Q: How can an antibody grip a surface where acidic and basic side chains crowd around exposed backbone and small hydrophobic patches? That is the problem at this site on a bacterial enamine/imine deaminase.

The target sequence is: MGYAKREIDCNRVAKSKSPLAQGIMYGDLVFLSGQLGKNPDTGRLEDGTYSQTSRAMENIRQILDSIGLGMEDIIKTTIYMVDMSSIAEVNKAYSDYFQAKLPARSCVGVAELAGGAVVEIEIIAGR

The starting antibody Fv is: VH: QVQLVQSGAEVKKPGASVKVSCKASGYDEDQLQIHWVRQAPGQGLEWMGYISFLLRFEKYNEKFKGKATMTSDTSASTAYMELSSLRSDDTAVYYCARKGPSSTGFGYWGQGTTVTVSS VL: DIVMTQSPSTLSASVGDRVTITCKASQSIGSSLAWYQQKPGKAPKLLISDATKLQSGVPSRFSGSGSGTEFTLTISSLQPDDFATYFCQQKFATPGTFGQGTKLEIK

Backbone model:
């Protein structure tokens, strides 16, 4: 069993200067780098937990759409937060992106995130 | 320039099958995905599914699973949609469509293929 | 599925009129909405993507607005070429559903 790795490079989200691929497709699986709540038009983080969560999810949706996948194809999400007391705000923004079935999820508190972000979301998707 | 050219109109009897083609030109090979949209007479538009040439897989609207089969021939830059076990309510215009490079909307459409199913 | 409801279903108007077509989503779709124009016997033509982004070659008299659940297509001064049927489509969730259409007719 030998799958080629294919890089994802979606122009609809802010580009990272860090040494990372935006995502990797390997066989039937898709691994995205963690997304911050960066606005693709300004390159800046949105203001506040709700807006950063919504933007991170929208960035993920755009990347998946560029390769023909939707939010329903997400198998696992991992949410990194700096302030777990904000989980209700995160859940509200997060739940707007799913209809019937929810992916598996981890949500964890961390000391800090890149760029002073308050939330970062990574996903694994599959077909 | 992206162009999508579809095969010609078909008249079929109930129980038959039909295969519609959509030839693409001017596309970016890395992200070519051909979507299929149907429009019954006097009705609105329905998304049926798509096929990805690069990823070599297809996704169907649940409504059309078992009715439609989407395939491709990469060397001919052609997508196909086959409809099986045709019924009179499969009578419609079938379009192929593609997203634009910087937008999520369908910016490129084939001319449509009319499929008529009648006794 | 996300239901897209257009209003009105039919609109009679004269050349020069300002017309507005509304599309409502059964849940929030952010800005993931497209507007299409379709003339009889022709494929749909994309006018607006992402709720507000005017497509290349589309006259500036067309504009789109809205986010969340309510969206509007506006034609600021109706021209003879604009008599057609208009559809919205959400592109937020699979399946990407269309509104039932609005037929714009000459008065």
């Amino acid at each position: 069993m030998g799958y080629a790795k294919r890089e994802i490079d979606c122009n609809r989200v802010a580009k990272s200067k860090s040494p990372l691929a935006q995502g990797i497709m390997y066989g039937d699986l898709v691994f995205l780098s963690g997304q911050l709540g960066k606005n693709p038009d300004t390159g800046r983080l949105e203001d506040g937990t709700y807006s950063q969560t919504s933007r991170a999810m929208e960035n993920i949706r755009q990347i998946l759409d560029s390769i023909g996948l939707g939010m329903e194809d997400i198998i696992k999400t991992t949410i990194y937060m700096v302030d777990m007391s904000s989980i209700a705000e995160v859940n509200k923004a997060y739940s707007d992106y799913f209809q019937a079935k929810l992916p598996a999820r981890s949500c964890v508190g961390v000391a800090e995130l890149a760029g002073g972000a308050v939330v970062e979301i990574e996903i694994i998707a599959g077909r | 320039q992206v162009q999508l050219v579809q095969s010609g109109a078909e008249v079929k009897k109930p129980g038959a099958s039909v295969k519609v083609s959509c030839k693409a030109s001017g596309y970016d090979e890395d992200q070519l995905q051909i979507h299929w949209v149907r429009q019954a007479p006097g009705q609105g538009l329905e998304w049926m599914g798509y096929i990805s040439f690069l990823l070599r897989f297809e996704k169907y609207n649940e409504k059309f699973k078992g009715k439609a089969t989407m395939t491709s021939d990469t060397s001919a830059s052609t997508a196909y949609m086959e409809l099986s076990s045709l019924r009179s309510d499969d009578t419609a215009v079938y379009y192929c469509a593609r997203k634009g490079p910087s937008s999520t909307g369908f910016g490129y459409w084939g001319q449509g293929t009319t499929v008529t199913v009648s006794s | 599925d996300i239901v897209m409801t257009q209003s009105p279903s039919t609109l009679s108007a004269s050349v020069g009129d300002r017309v507005t077509i509304t599309c409502k989503a059964s849940q929030s779709i952010g800005s993931s909405l497209a507007w299409y124009q379709q003339k009889p016997g022709k494929a749909p033509k994309l006018l607006i993507s992402d709720a507000t982004k005017l497509q290349s070659g589309v006259p500036s008299r067309f504009s789109g607005s809205g986010s969340g659940t309510e969206f509007t297509l506006t034609i600021s001064s109706l021209q003879p070429d604009d008599f057609a049927t208009y559809f919205c489509q959400q592109k937020f969730a699979t399946p990407g559903t269309f509104g039932q259409g609005t037929k714009l007719e000459i008065k």

A: It has to replace the water it displaces with suitable partners for polar and nonpolar groups alike. Every structure and binding outcome here is computed, not measured. Antibody residues are marked heavy or light, the rest belong to the target, and numbering runs sequentially along each chain. Each design is compared with the parent, the best one so far.

Q: What happens with heavy Q33V + L54I + S102T?

A: Heavy Q33 hydrogen-bonds to the backbone of target I67, heavy L54 rests against R6, and heavy S102 has no steady partner. Predicted affinity is lower, so the starting design remains the parent. No reliable bound structure emerges, and this design alone cannot show which change is responsible.

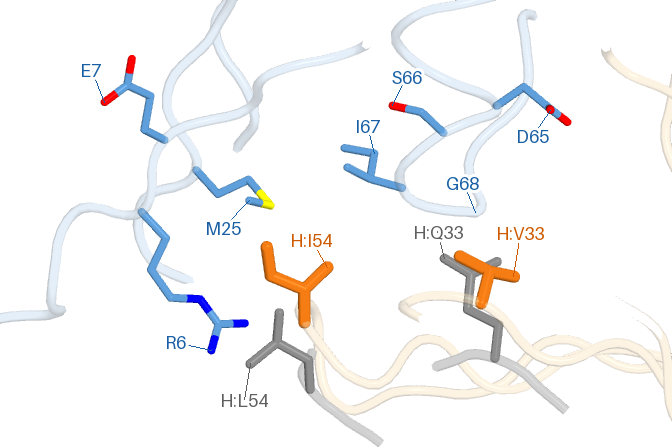
Heavy Q33V + L54I near target R6, M25 and I67, with old side chains gray, new ones orange and target residues blue. Dashes in these pictures mark polar contacts in a single prediction; the description keeps to bonds found in a majority of the models.

Q: What about heavy Y50L + heavy S103R + light S32R?

A: Heavy Y50 lies against target G68 and hydrogen-bonds to its backbone, heavy S103 grazes R12, and light S32 hydrogen-bonds to R61. The modelled interaction gets much weaker. The new contacts are uncertain. Losing the tyrosine could matter, as could placing arginines near target arginines, but the effects cannot be separated.

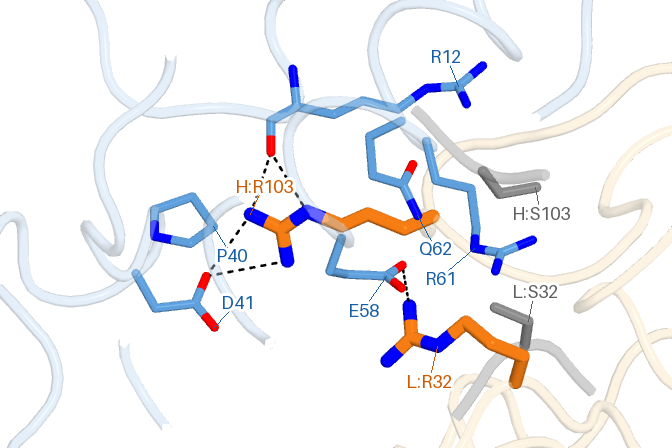
Heavy S103R + light S32R near target R12, E58 and R61.

Q: And heavy S102T alone?

A: The serine makes no lasting contact with the target. Even so, the change is predicted to destabilize the complex. There is no dependable structure, and the contacts don't explain the loss, but this change may account for the first design's result.

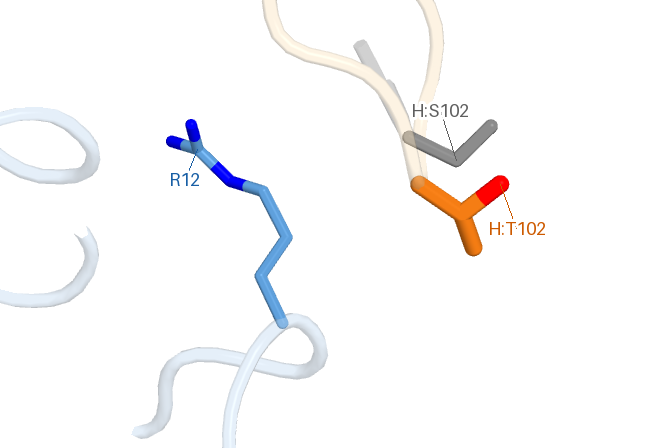
Heavy S102T with target R12.

Q: How does heavy L54I + F57R + K99P fare?

A: Heavy L54 touches target R6, heavy F57 lies against L69 and R127, and heavy K99 forms a salt bridge with D65. Predicted affinity is higher, and all three changes enter the parent.

Heavy I54 reaches both R6 and M25. Heavy R57 keeps L69 and pairs with D73, while heavy P99 gives up its salt bridge and only brushes R12. Elsewhere, heavy Q33 shifts its hydrogen bonding from the backbone of I67 to that of D65 and S66, heavy L55 gains L69, and light F92 loses R61. The added packing and new charge pair may outweigh the losses, though no single change can take the credit.

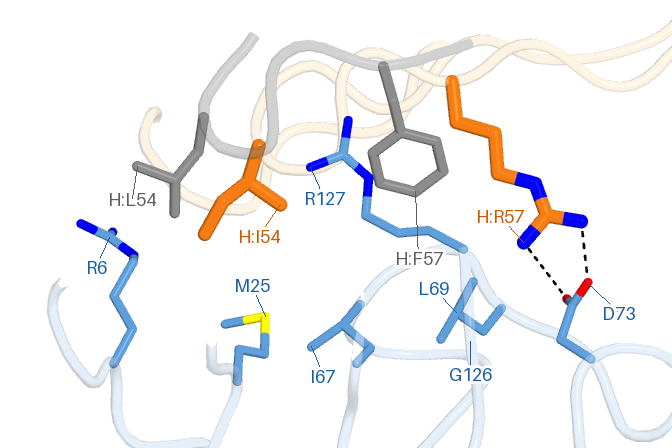
Heavy F57R + L54I near target R6, M25, L69 and D73.

Q: What does heavy L55Q do?

A: In the parent, this leucine sits against target G68 and L69, and its backbone hydrogen-bonds to R127. Glutamine is predicted to destabilize the complex greatly. Its placement is unresolved, but a polar amide probably makes a poor substitute for leucine on this nonpolar patch.

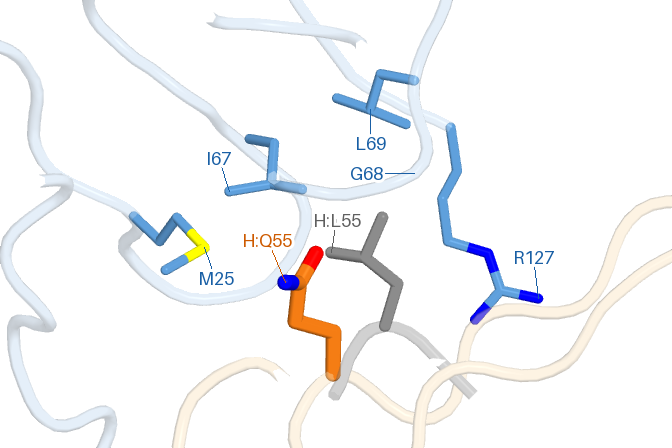
Heavy L55Q beside target G68, L69 and R127.

Q: And heavy E58A?

A: This glutamate has no consistent target partner. Predicted affinity is about the same, so the parent stays. Alanine finds no partner either, and although heavy R57 loses touch with L69, the position seems to contribute little.

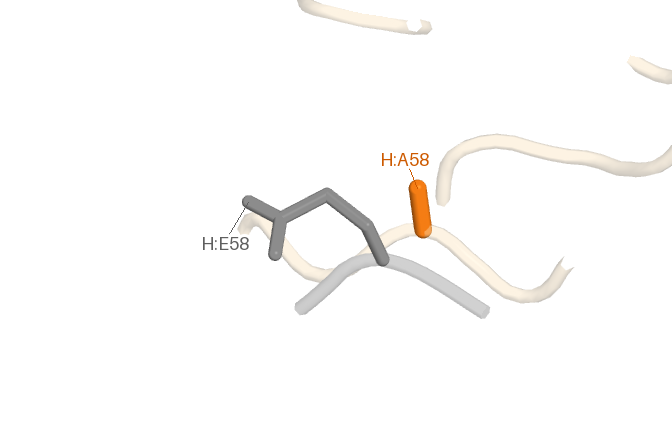
Heavy E58A, with no target residue close enough to draw.

Q: What follows from heavy T104K?

A: The threonine nestles against target R12 and D65. With lysine, predicted affinity is much lower. No trustworthy arrangement is found. Lysine could in principle pair with D65, but its length and positive charge may sit badly near R12 and R61.

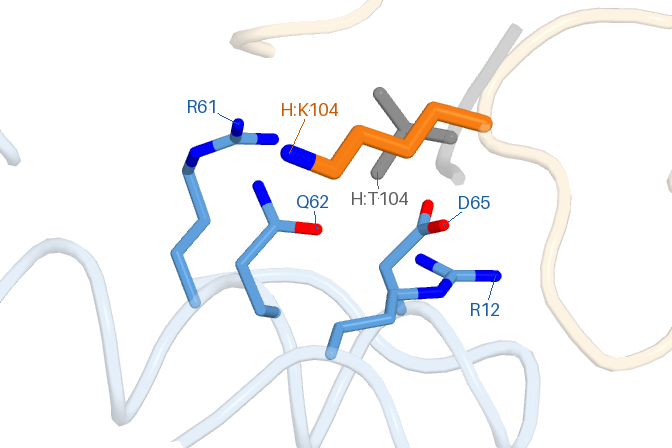
Heavy T104K among target R12, R61, Q62 and D65.

Q: How about heavy G100P?

A: The glycine just grazes target R12. The modelled interaction is essentially unchanged, and the change is not kept. Proline grazes R12 too, and the backbone of neighbouring heavy P101 gains a hydrogen bond to it. The loop apparently tolerates stiffening without profiting from it.

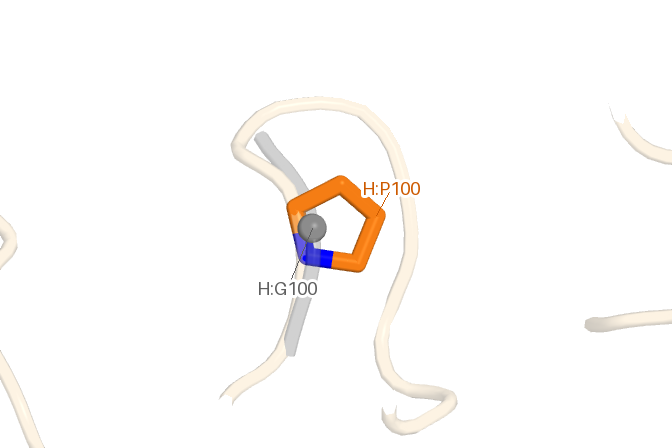
Heavy G100P, with no target residue within drawing range.

Q: What comes of heavy R56K + light D50F + light F92L?

A: Heavy R56 brushes target R127. Light D50 hydrogen-bonds to Q62 near the like-charged target E58, and light F92 leans on D96 and Y97. Together the changes are predicted to destabilize the complex severely. With no clear bound structure, the lost hydrogen bond and the lost ring beside Y97 are only candidate causes.

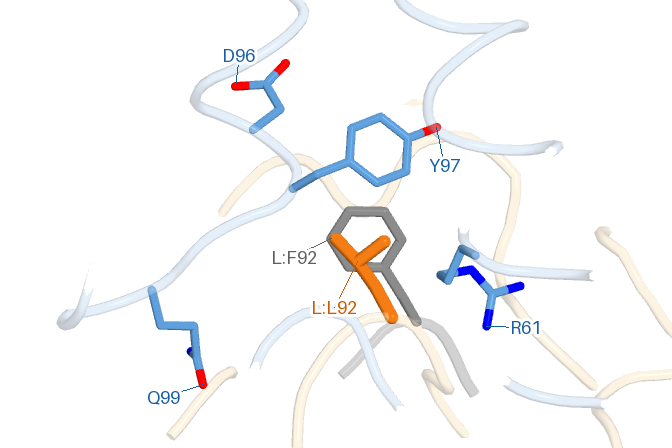
Light F92L near target R61, D96 and Y97.

Q: What does heavy S103Y give?

A: The serine hydrogen-bonds to target R12 through its backbone. Predicted affinity holds about level, leaving the parent in place. Tyrosine keeps that bond, which needs no particular side chain and may explain the tolerance. Light F92 regains R61 and light D50 is no longer close to target E58, without evident benefit.

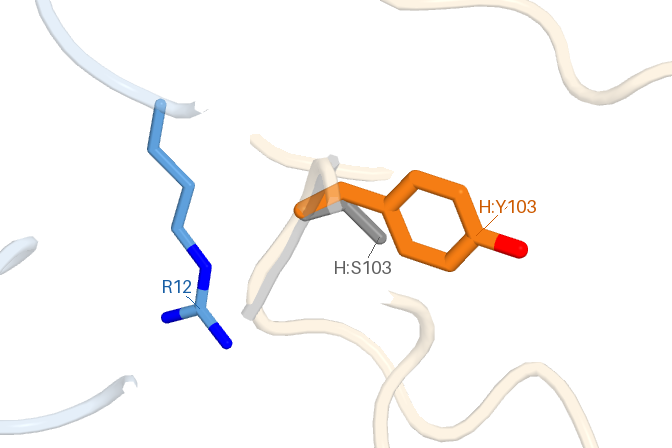
Heavy S103Y beside target R12.

Q: And light T94R?

A: The threonine hydrogen-bonds to target E72. The modelled interaction is about as strong as before, so threonine stays. Arginine forms salt bridges with E72 and D73, touches L69 and hydrogen-bonds to the G68 backbone. Burying charges and immobilizing a long side chain may cost as much as those contacts return.

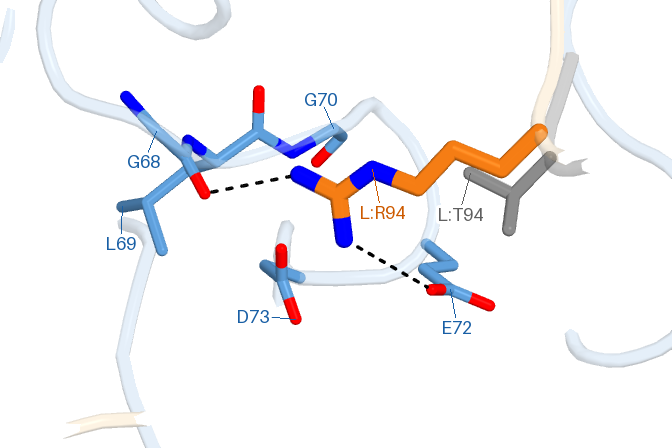
Light T94R near target G68, L69, E72 and D73.

Q: What is the effect of light F92Y?

A: The phenylalanine ring lies against target D96 and Y97. Predicted affinity is much lower with tyrosine. The complex cannot be placed with confidence, but the only addition is a hydroxyl, which may lack room or a hydrogen-bonding partner.

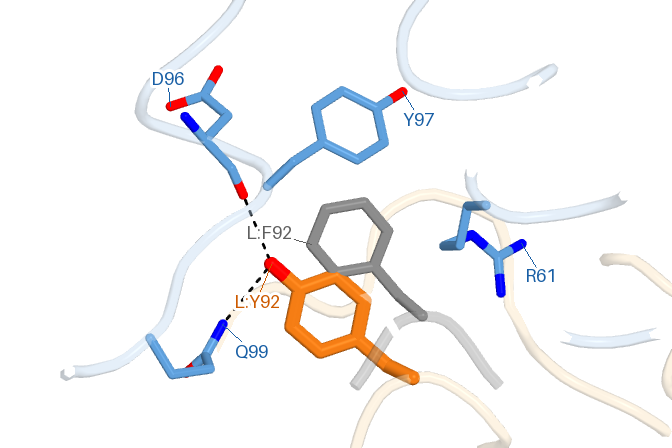
Light F92Y near target R61, D96 and Y97.

Q: What is the effect of light F92W?

A: The same ring on D96 and Y97 is replaced. The modelled interaction gets stronger, and this design becomes the parent. Tryptophan lies against R61 and Y97, while the heavy R56 backbone gains a hydrogen bond to R127 and heavy T104 loses R12. The broad indole plausibly suits the flat arginine and tyrosine groups, so bulk alone is unlikely to explain the light F92Y result.

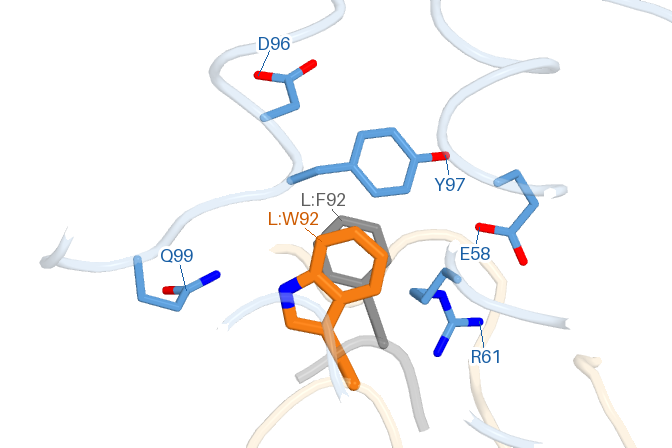
Light F92W near target R61, D96 and Y97.

Q: How does light D50E compare?

A: In this parent the aspartate only skims target Q62. Predicted affinity hardly moves, and the change is dropped. Glutamate reaches R61 for a salt bridge but also approaches target E58, so attraction and repulsion may cancel.

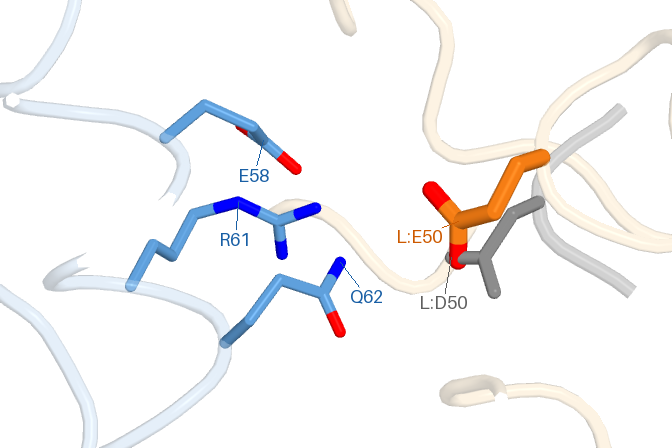
Light D50E beside target E58, R61 and Q62.

Q: What about heavy T104D?

A: The threonine now rests against target D65. Aspartate is predicted to stabilize the complex and is carried forward. It forms a salt bridge with R61 and a hydrogen bond with Q62, which apparently outweigh the nearby negative D65 and the loss of the heavy R56 backbone bond. Together with the lysine result, this suggests the spot prefers a short acid to a long base.

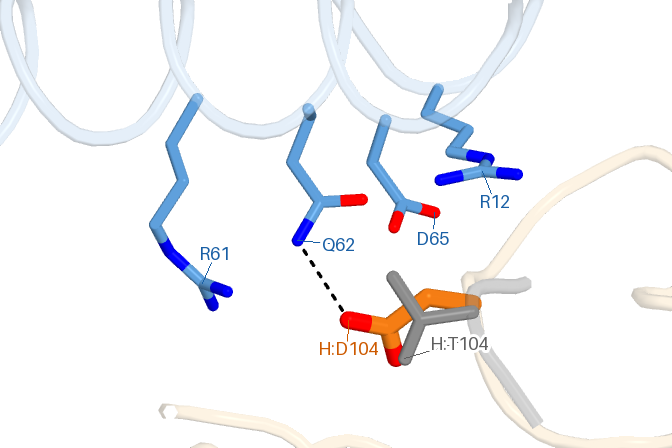
Heavy T104D among target R12, R61, Q62 and D65.

Q: And light K91Y?

A: The lysine hydrogen-bonds to target R61 through its backbone. The modelled interaction gets far weaker, so lysine stays. No convincing bound arrangement appears, and a backbone contact doesn't explain the sensitivity. Perhaps the ring disturbs the loop that also carries light W92.

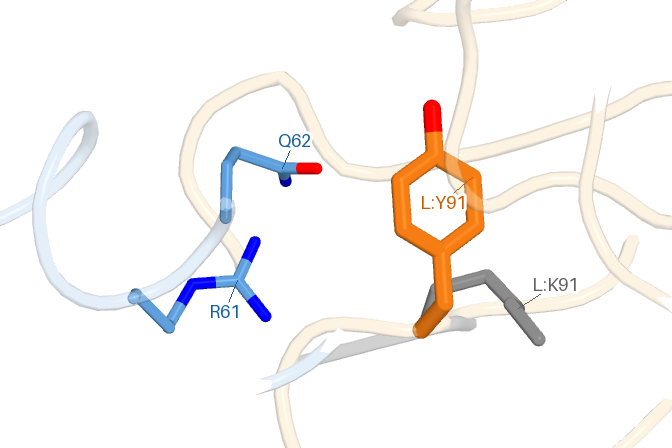
Light K91Y laid onto the parent's pose, near target R61 and Q62.

Q: What does heavy Q33V do by itself?

A: The glutamine hydrogen-bonds to the backbone of target D65 and S66. Predicted affinity is much higher with valine, which joins the parent. Heavy V33 presses against I67, heavy I54 now reaches I67 too, and heavy D104 settles against Q62, although heavy R57 loses L69. Enclosing a hydrophobic side chain probably pays better than hydrogen bonds that water can also supply. The first design contained this same change, so its companions or its different parent apparently masked the benefit.

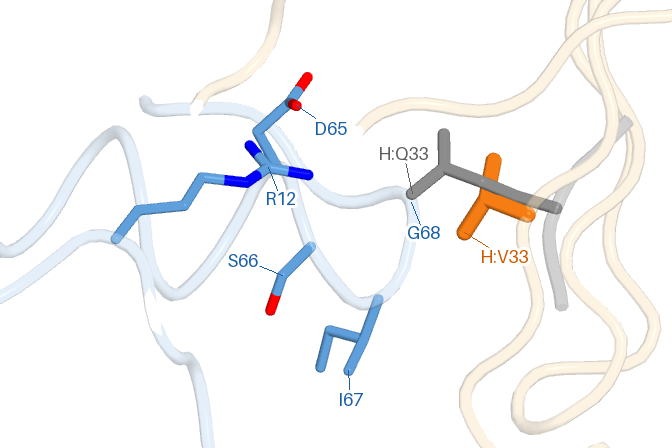
Heavy Q33V beside target D65, S66, I67 and G68.

Q: Which design comes out best overall?

A: The one carrying heavy Q33V + L54I + F57R + K99P + T104D and light F92W. Its predicted affinity is much higher than the starting design's, and its interface is modelled with confidence.

Its sequence is: VH: QVQLVQSGAEVKKPGASVKVSCKASGYDEDQLVIHWVRQAPGQGLEWMGYISFILRREKYNEKFKGKATMTSDTSASTAYMELSSLRSDDTAVYYCARPGPSSDGFGYWGQGTTVTVSS VL: DIVMTQSPSTLSASVGDRVTITCKASQSIGSSLAWYQQKPGKAPKLLISDATKLQSGVPSRFSGSGSGTEFTLTISSLQPDDFATYFCQQKWATPGTFGQGTKLEIK

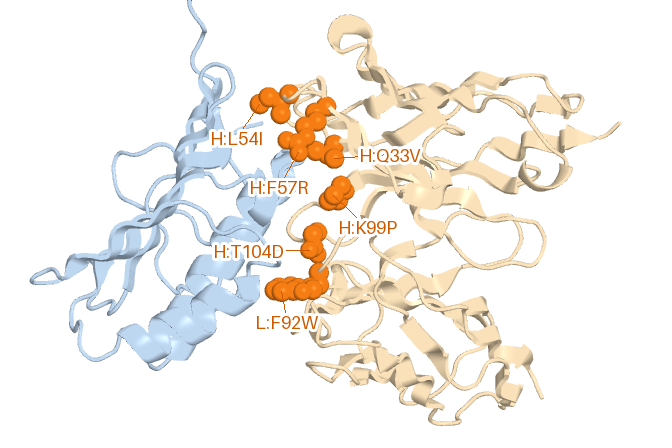
The whole final complex, with the target pale blue, the antibody pale orange and side chains that differ from the start as orange spheres.

Q: So what does this target want from a binder?

A: The predictions favor nonpolar cover over target I67, G68, L69 and M25, supplied by heavy V33, I54 and L55, with heavy Y50 and S52 hydrogen-bonding to the exposed backbone. They also favor tryptophan at light 92 against R61 and Y97, with light S32 and the light K91 backbone bonding to R61.

Around these patches, they favor matched charges: heavy R57 with D73, heavy K59 with E72, heavy D30 with R6, and light K53 with D41. Heavy 104 suits aspartate, which holds Q62 in the final model, though its salt bridge with R61 no longer appears.

They disfavor glutamine at heavy 55, threonine at heavy 102, lysine at heavy 104, and tyrosine at light 91 or 92. Extra salt bridges from light 50 or 94 bring no predicted gain, so an added contact is not by itself an improvement.